Target, an Hpt domain-containing protein from Alphaproteobacteria: MSISPRALERMKELIGGDETVLAEILQSFIDEAEPLAEAVLAAARDGRLDLLGRAAHTIKSSARDFGDAEFAELCAAIEFGSKHGALVDAMESSQLIARGCLTLKEELAAYIGRELNGETT

Starting nanobody (VHH), numbered sequentially along the chain: QVQLVESGGGLVQAGGSLRLSCAASGSISSFNIMGWYRQAPGKERELVAAISSNGMLFYADSVKGRFTISRDNAKNTVYLQMNSLKPEDTAVYYCNFKGYIFSPFIESEEDYWGKGTPVTVSS

Computed backbone of the complex, before any changes:
């Protein structure tokens, strides 16, 4: 599971090559990553499969946009299982998504530091 | 054009077993959920079992421990082993393949259904 520099370059192209706007888009996910991870864990803890599925959907969309196809695939599978009440272990599923979400956060922060801000983190 | 062909349905006595197969012709994307749904007369179609491309398993509560889903990626085939069958399992069983193509900002998905294979479990 990893972000794709090619996907991020395509995002940059779609916004007119503006690296400041790209950094803002990536930073927006970075700021949301921990709340999203907590929401996923809380939904499973509370037995709220509707909320787990909605969070998985949101994180899936972000993973897709950043070119992490493998993590997007995991999110899609867990969203499917949540929708149908068919997850074998909702807590385990939520931990997989939460961990992946935080890994994605770290990769995006590293990308910003290396490629956009010269390692200012 | 993807075509799904189900087989293995039929009439069986309660307590018996059946094995359903569903084969797809053509390519499925790297994101695949392959599964079985069923619809009894007068009821909504419901998920029975599914398996994802990364190996996650999904079962309806009513079939856990009795049904086993598996796949053969080389043949684009999904199987449903149905053991300890009950009259309540009587339904038309439909194969479903979900194919996903992920691109940044654009999600393309395809949803394929078989024609259904009847299963009747007699008392």
């Amino acid at each position: 599971m990893s972000i794709s520099p090619r996907a991020l370059e395509r995002m940059k192209e779609l916004i007119g090559g503006d690296e400041t706007v790209l950094a803002e888009i990536l930073q927006s996910f970075i700021d949301e990553a921990e709340p999203l991870a907590e929401a996923v864990l809380a939904a499973a803890r509370d037995g709220r499969l509707d909320l787990l599925g909605r969070a998985a959907h949101t994180i899936k969309s972000s993973a897709r946009d950043f070119g992490d196809a493998e993590f997007a695939e995991l999110c899609a599978a867990i969203e499917f299982g949540s929708k149908h009440g068919a997850l074998v272990d909702a807590m385990e599923s939520s931990q997989l998504i939460a961990r992946g979400c935080l890994t994605l956060k770290e990769e995006l922060a590293a990308y910003i530091g290396r490629e956009l801000n010269g390692e200012t983190t | 054009q993807v075509q799904l062909v189900e087989s293995g349905g039929g009439l069986v006595q309660a307590g018996g077993s059946l094995r359903l197969s569903c084969a797809a012709s053509g390519s499925i994307s790297s994101f695949n959920i392959m599964g079985w749904y069923r619809q009894a007369p007068g009821k909504e179609r419901e998920l029975v079992a599914a398996i994802s491309s990364n190996g996650m398993l999904f079962y309806a509560d009513s079939v856990k421990g009795r049904f086993t889903i598996s796949r053969d990626n080389a043949k684009n085939t999904v199987y449903l082993q149905m053991n300890s069958l009950k009259p309540e399992d009587t339904a038309v069983y439909y194969c479903n393949f979900k194919g996903y193509i992920f691109s940044p900002f654009i999600e393309s998905e395809e949803d394929y259904w078989g024609k259904g294979t009847p299963v009747t479990v007699s008392s």

All structures and binding outcomes here were computed rather than measured.

## Step 1: K98R

The binder's K98, in CDR3, lay against F80 on a target helix. K98R was tried, and predicted binding dropped. Arginine kept both the positive charge and the F80 contact, so the contacts did not explain the loss. The starting sequence remained the working design.

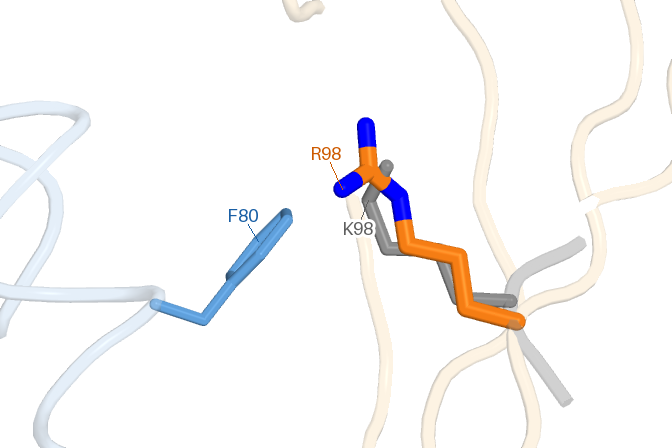
K98R beside target F80, with the old side chain gray, the new one orange and target residues blue. The close-ups each come from a single predicted structure, whose polar contacts are dashed; only those that persist from model to model count as bonds in the text.

## Step 2: F58N

In CDR2, F58 covered target A77, F80 and G81 and reached A86 in the adjoining loop. F58N was a large predicted regression from the working design. The variant could not be placed reliably on the target. A small polar amide probably could not replace a flat ring over this nonpolar patch. F58 stayed.

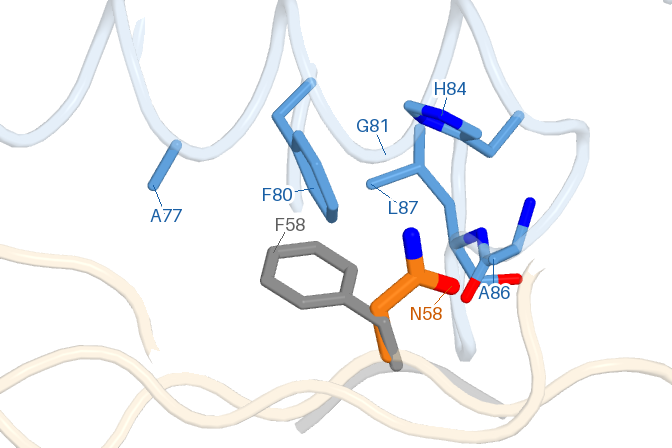
F58N laid onto the earlier pose, with target A77, F80, G81, H84, A86 and L87.

## Step 3: A50W

The methyl group of A50, in CDR2, also met target F80. With A50W, the binder was expected to bind far less avidly. No dependable binding arrangement emerged, plausibly because tryptophan filled space that the target's ring needed. Alanine was kept.

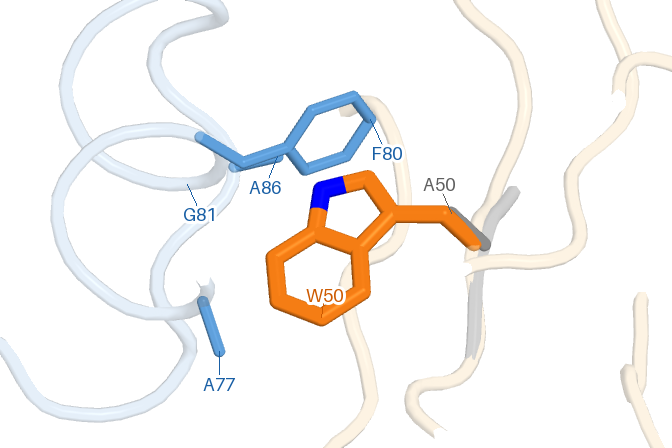
A50W laid onto the earlier pose, with target A77, F80, G81 and A86.

## Step 4: I33W

CDR1 contacted the same target F80 through I33. Put simply, I33W made the modelled binder stick much less tightly. Its position on the target became uncertain. Tryptophan preserved the hydrophobic character but was probably too bulky for the space beside F80, and the mutation was dropped.

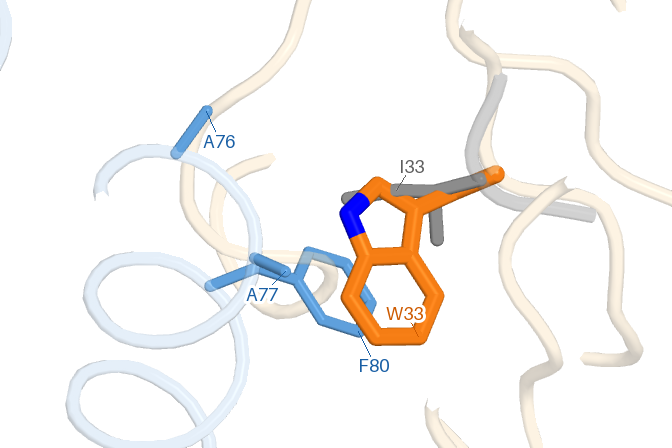
I33W laid onto the earlier pose, with target A76, A77 and F80.

## Step 5: I106Q

The CDR3 residue I106 only grazed target R64. I106Q was tried, and predicted binding held steady. Glutamine stayed just as marginal, while binder P104 lost contact with target A7. Position 106 apparently contributed too little for its polarity to matter. The working design was unchanged.

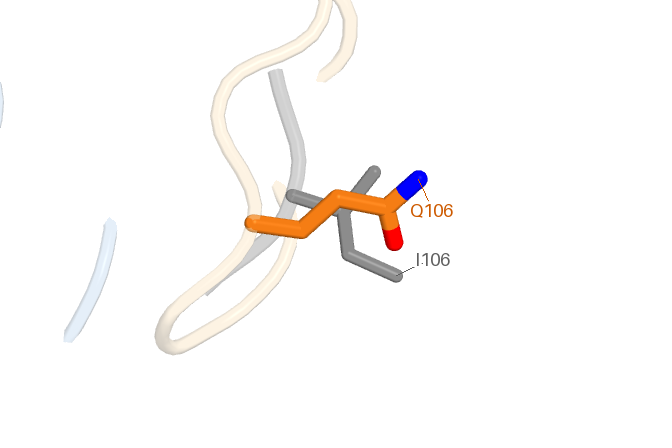
I106Q, with no target residue close enough to be drawn.

## Step 6: I106E

I106E put a negative charge at that same position, on the fringe of target R64. The prediction showed essentially no change from the working design. Glutamate formed no salt bridge, and binder P104 slipped off target D65. The opposite charges were probably too loosely associated to help, and isoleucine stayed.

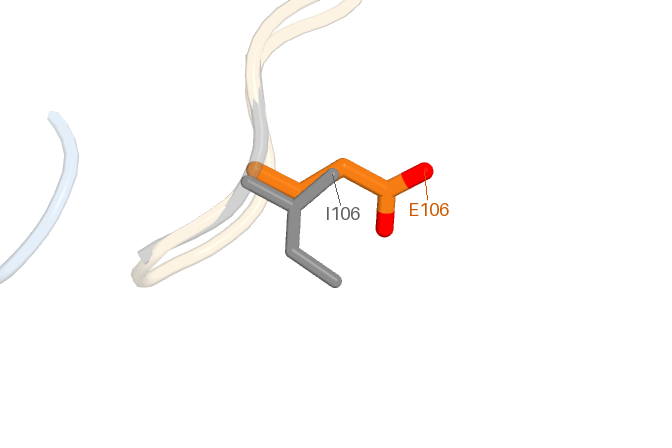
I106E, with no target residue near enough to appear.

## Step 7: F105N

In CDR3, F105 rested on target M11, L14 and D65, and its backbone hydrogen-bonded to D65. With F105N, the binder was expected to bind about as before. Asparagine only brushed L14. Binder P104 left target A7 and D65, and F102 left A72, while binder N32 gained a hydrogen bond to the target's E73 backbone. That bond may have compensated, or this patch may have mattered less than its contacts suggested. The mutation was not kept.

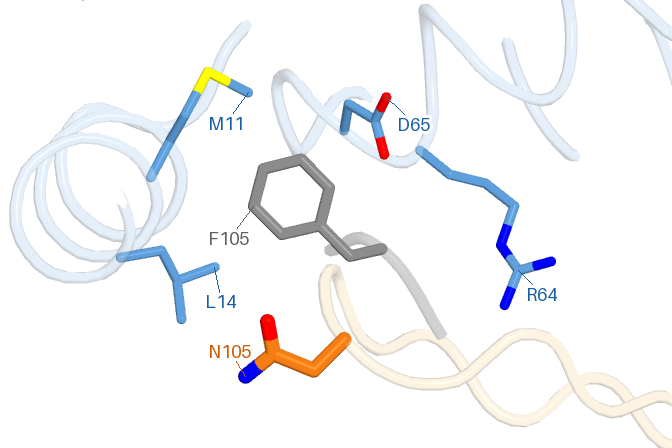
F105N with target M11, L14, R64 and D65.

## Step 8: S52F

The small CDR2 residue S52 made only glancing contact with target A77. Put simply, S52F left the binder sticking far less tightly in the prediction. No reliable complex was obtained. A light contact evidently did not guarantee spare room, and the ring probably crowded the target helix. Serine was retained.

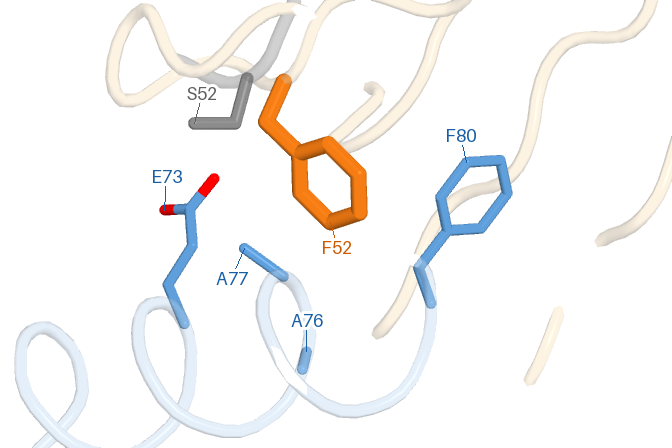
S52F with target E73, A76, A77 and F80.

## Step 9: I33E

I33E replaced the CDR1 isoleucine that leaned on target F80 with an acid. When it was tried, predicted binding fell sharply. As with tryptophan, the binder found no convincing placement. Here the likely cost was burying an unpaired charge against an aromatic ring, suggesting that both size and polarity mattered. I33 stayed.

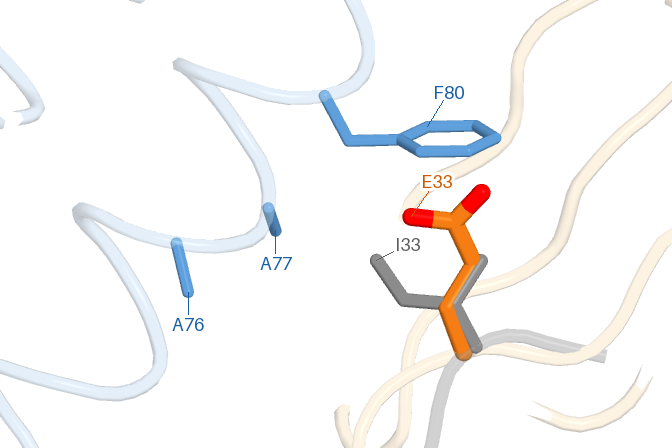
I33E laid onto the earlier pose, with target A76, A77 and F80.

## Step 10: M56I

M56, in CDR2, touched target I78. M56I was a predicted improvement on the working design. Isoleucine kept I78 and added target L74, which binder N54 now also reached. Backbone-to-backbone hydrogen bonds appeared between binder L57 and target V88, and between binder Y59 and target A86. The shorter, branched side chain favors an extended backbone and may have let this strand settle against the target loop. M56I was carried forward.

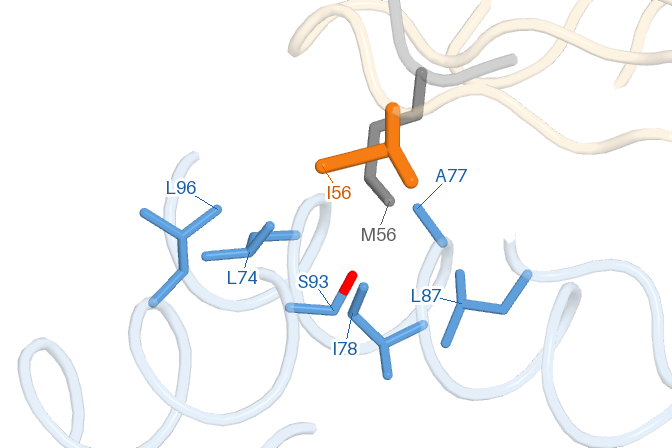
M56I with target L74, A77, I78, L87, S93 and L96.

## Step 11: S108I

S108, in CDR3, had no consistent contact with the target. With S108I, the binder was predicted to bind more avidly. Isoleucine made no consistent contact either, but binder N32 gained a hydrogen bond to the target's E73 backbone, and binder F102 traded target K60 for A69. The effect was presumably indirect, perhaps through the shape of CDR3. S108I joined M56I in the working design.

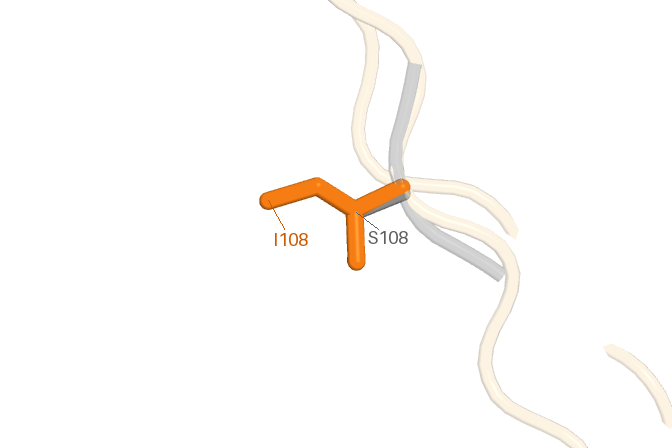
S108I, with no target residue within drawing range.

## Step 12: I33L

I33L exchanged the CDR1 isoleucine on target F80 for its isomer. Put simply, the modelled binder stuck about as tightly as before. Leucine preserved the F80 contact. Taken with the tryptophan and glutamate variants, this suggested that the site suited a medium aliphatic side chain, however it branched. The working design kept isoleucine.

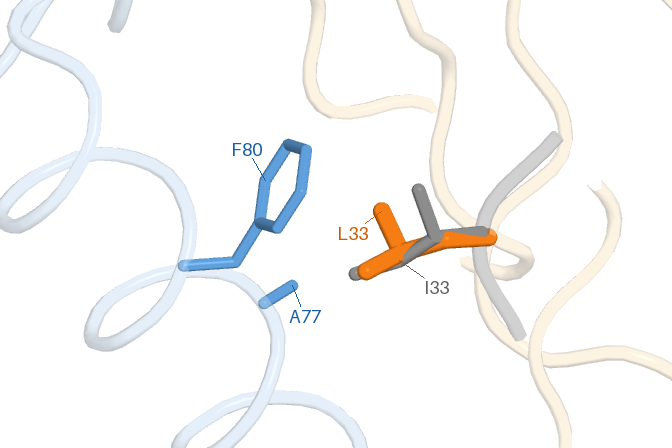
I33L with target A77 and F80.

## Step 13: F58W

By now, CDR2's F58 touched target L87 as well as A77, F80, G81 and A86. F58W was tried, and computed binding weakened. Tryptophan reached the same residues, but binder N32 lost target E73, including the hydrogen bond, and I56 lost target I78. Binder F31 moved onto target E73, A76 and A77. The larger ring may have nudged the binder into a poorer fit, though it was tolerated better than asparagine had been. F58 was kept.

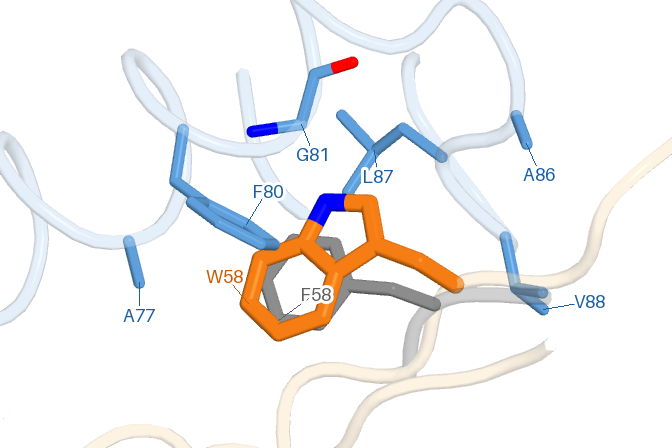
F58W with target A77, F80, G81, A86, L87 and V88.

## Step 14: K98R

K98 still lay against target F80, and K98R was now made alongside M56I and S108I. This time it was a predicted improvement on the working design. Arginine again contacted F80, while the binder's framework Y37 gained a hydrogen bond to target H84, and F31 settled on target E73 and A76. Binder N32 lost its hold on E73, and I56 left target I78.

The reversal from step 1 suggested that the earlier mutations had altered the fit enough to suit arginine's broad, flat end, although neither could be singled out. K98R was carried forward.

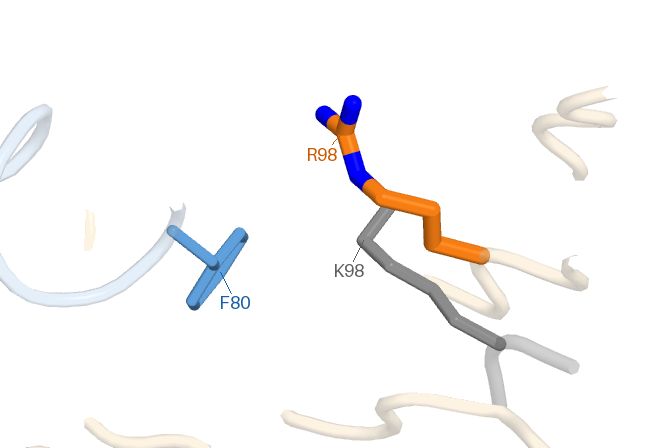
K98R in the updated design, beside target F80.

## Step 15: F102W

In CDR3, F102 lay among target K60, R64, A72 and E73. With F102W, the binder was expected to bind less avidly. Tryptophan kept these partners and added A69. Binder N32 and S53 engaged target E73, and I33 reached A77, but F31 lost E73 and A76, and I56 lost A77. The extra bulk probably shifted neighboring loops at a cost that the new contacts did not repay. Phenylalanine stayed.

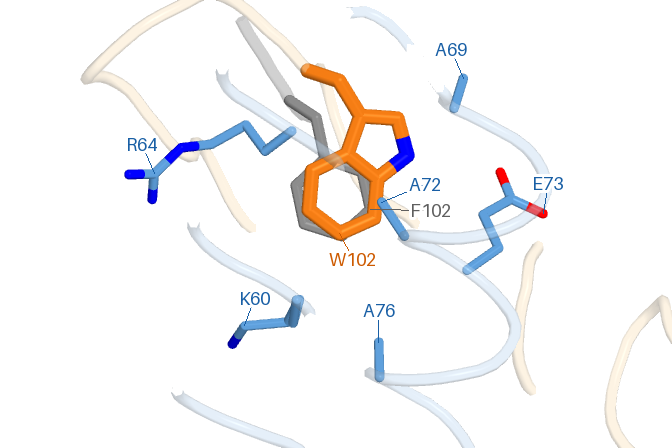
F102W with target K60, R64, A69, A72, E73 and A76.

## Step 16: E107Y

E107, in CDR3, lay against target K60 and formed salt bridges with K60 and R64. Put simply, E107Y made the binder stick far less tightly in the prediction. Tyrosine touched only R64, and binder P104 lost target R10. A neutral ring could not balance these positive charges, which most likely explained the drop. Glutamate was retained.

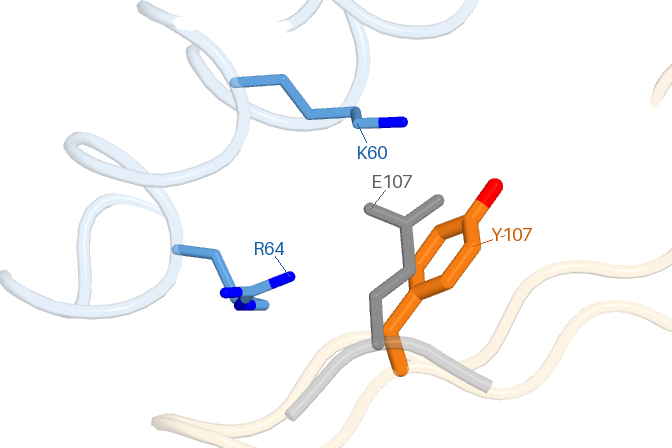
E107Y with target K60 and R64.

## The final design

The best design came from step 14 and carried M56I, S108I and K98R. It was predicted to bind far better than the start, with a confidently modelled interface.

Final sequence: QVQLVESGGGLVQAGGSLRLSCAASGSISSFNIMGWYRQAPGKERELVAAISSNGILFYADSVKGRFTISRDNAKNTVYLQMNSLKPEDTAVYYCNFRGYIFSPFIEIEEDYWGKGTPVTVSS

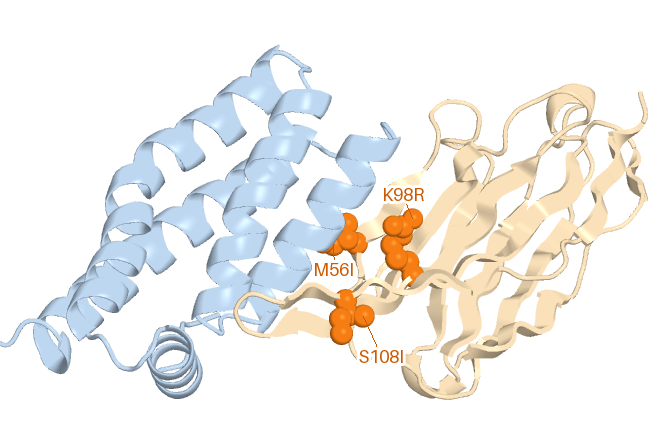
The final complex, with the target pale blue, the binder pale orange and side chains that differ from the start as orange spheres.

## What the predictions favored

The predictions favored a close, largely nonpolar fit around target F80, supplied by binder I33, L47, A50, F58 and R98. Position 33 suited isoleucine or leucine, and position 58 preferred phenylalanine to tryptophan or asparagine. Small residues at 50 and 52 fared far better than aromatics. Isoleucine was favored at 56, where it finally rested on target A77, near the backbone hydrogen bond from binder Y59 to target A86.

At target K60 and R64, the predictions favored an acid at binder position 107, with phenylalanine rather than tryptophan at 102. Positions 105 and 106 tolerated the polar replacements tried. Isoleucine at 108 helped without steady target contact, and arginine at 98 helped only with I56 and I108 present.

The changes to avoid, by these predictions, were added bulk at 33, 50, 52, 58 or 102, charge or polarity in place of the nonpolar residues at 33 and 58, and loss of the salt bridges from 107.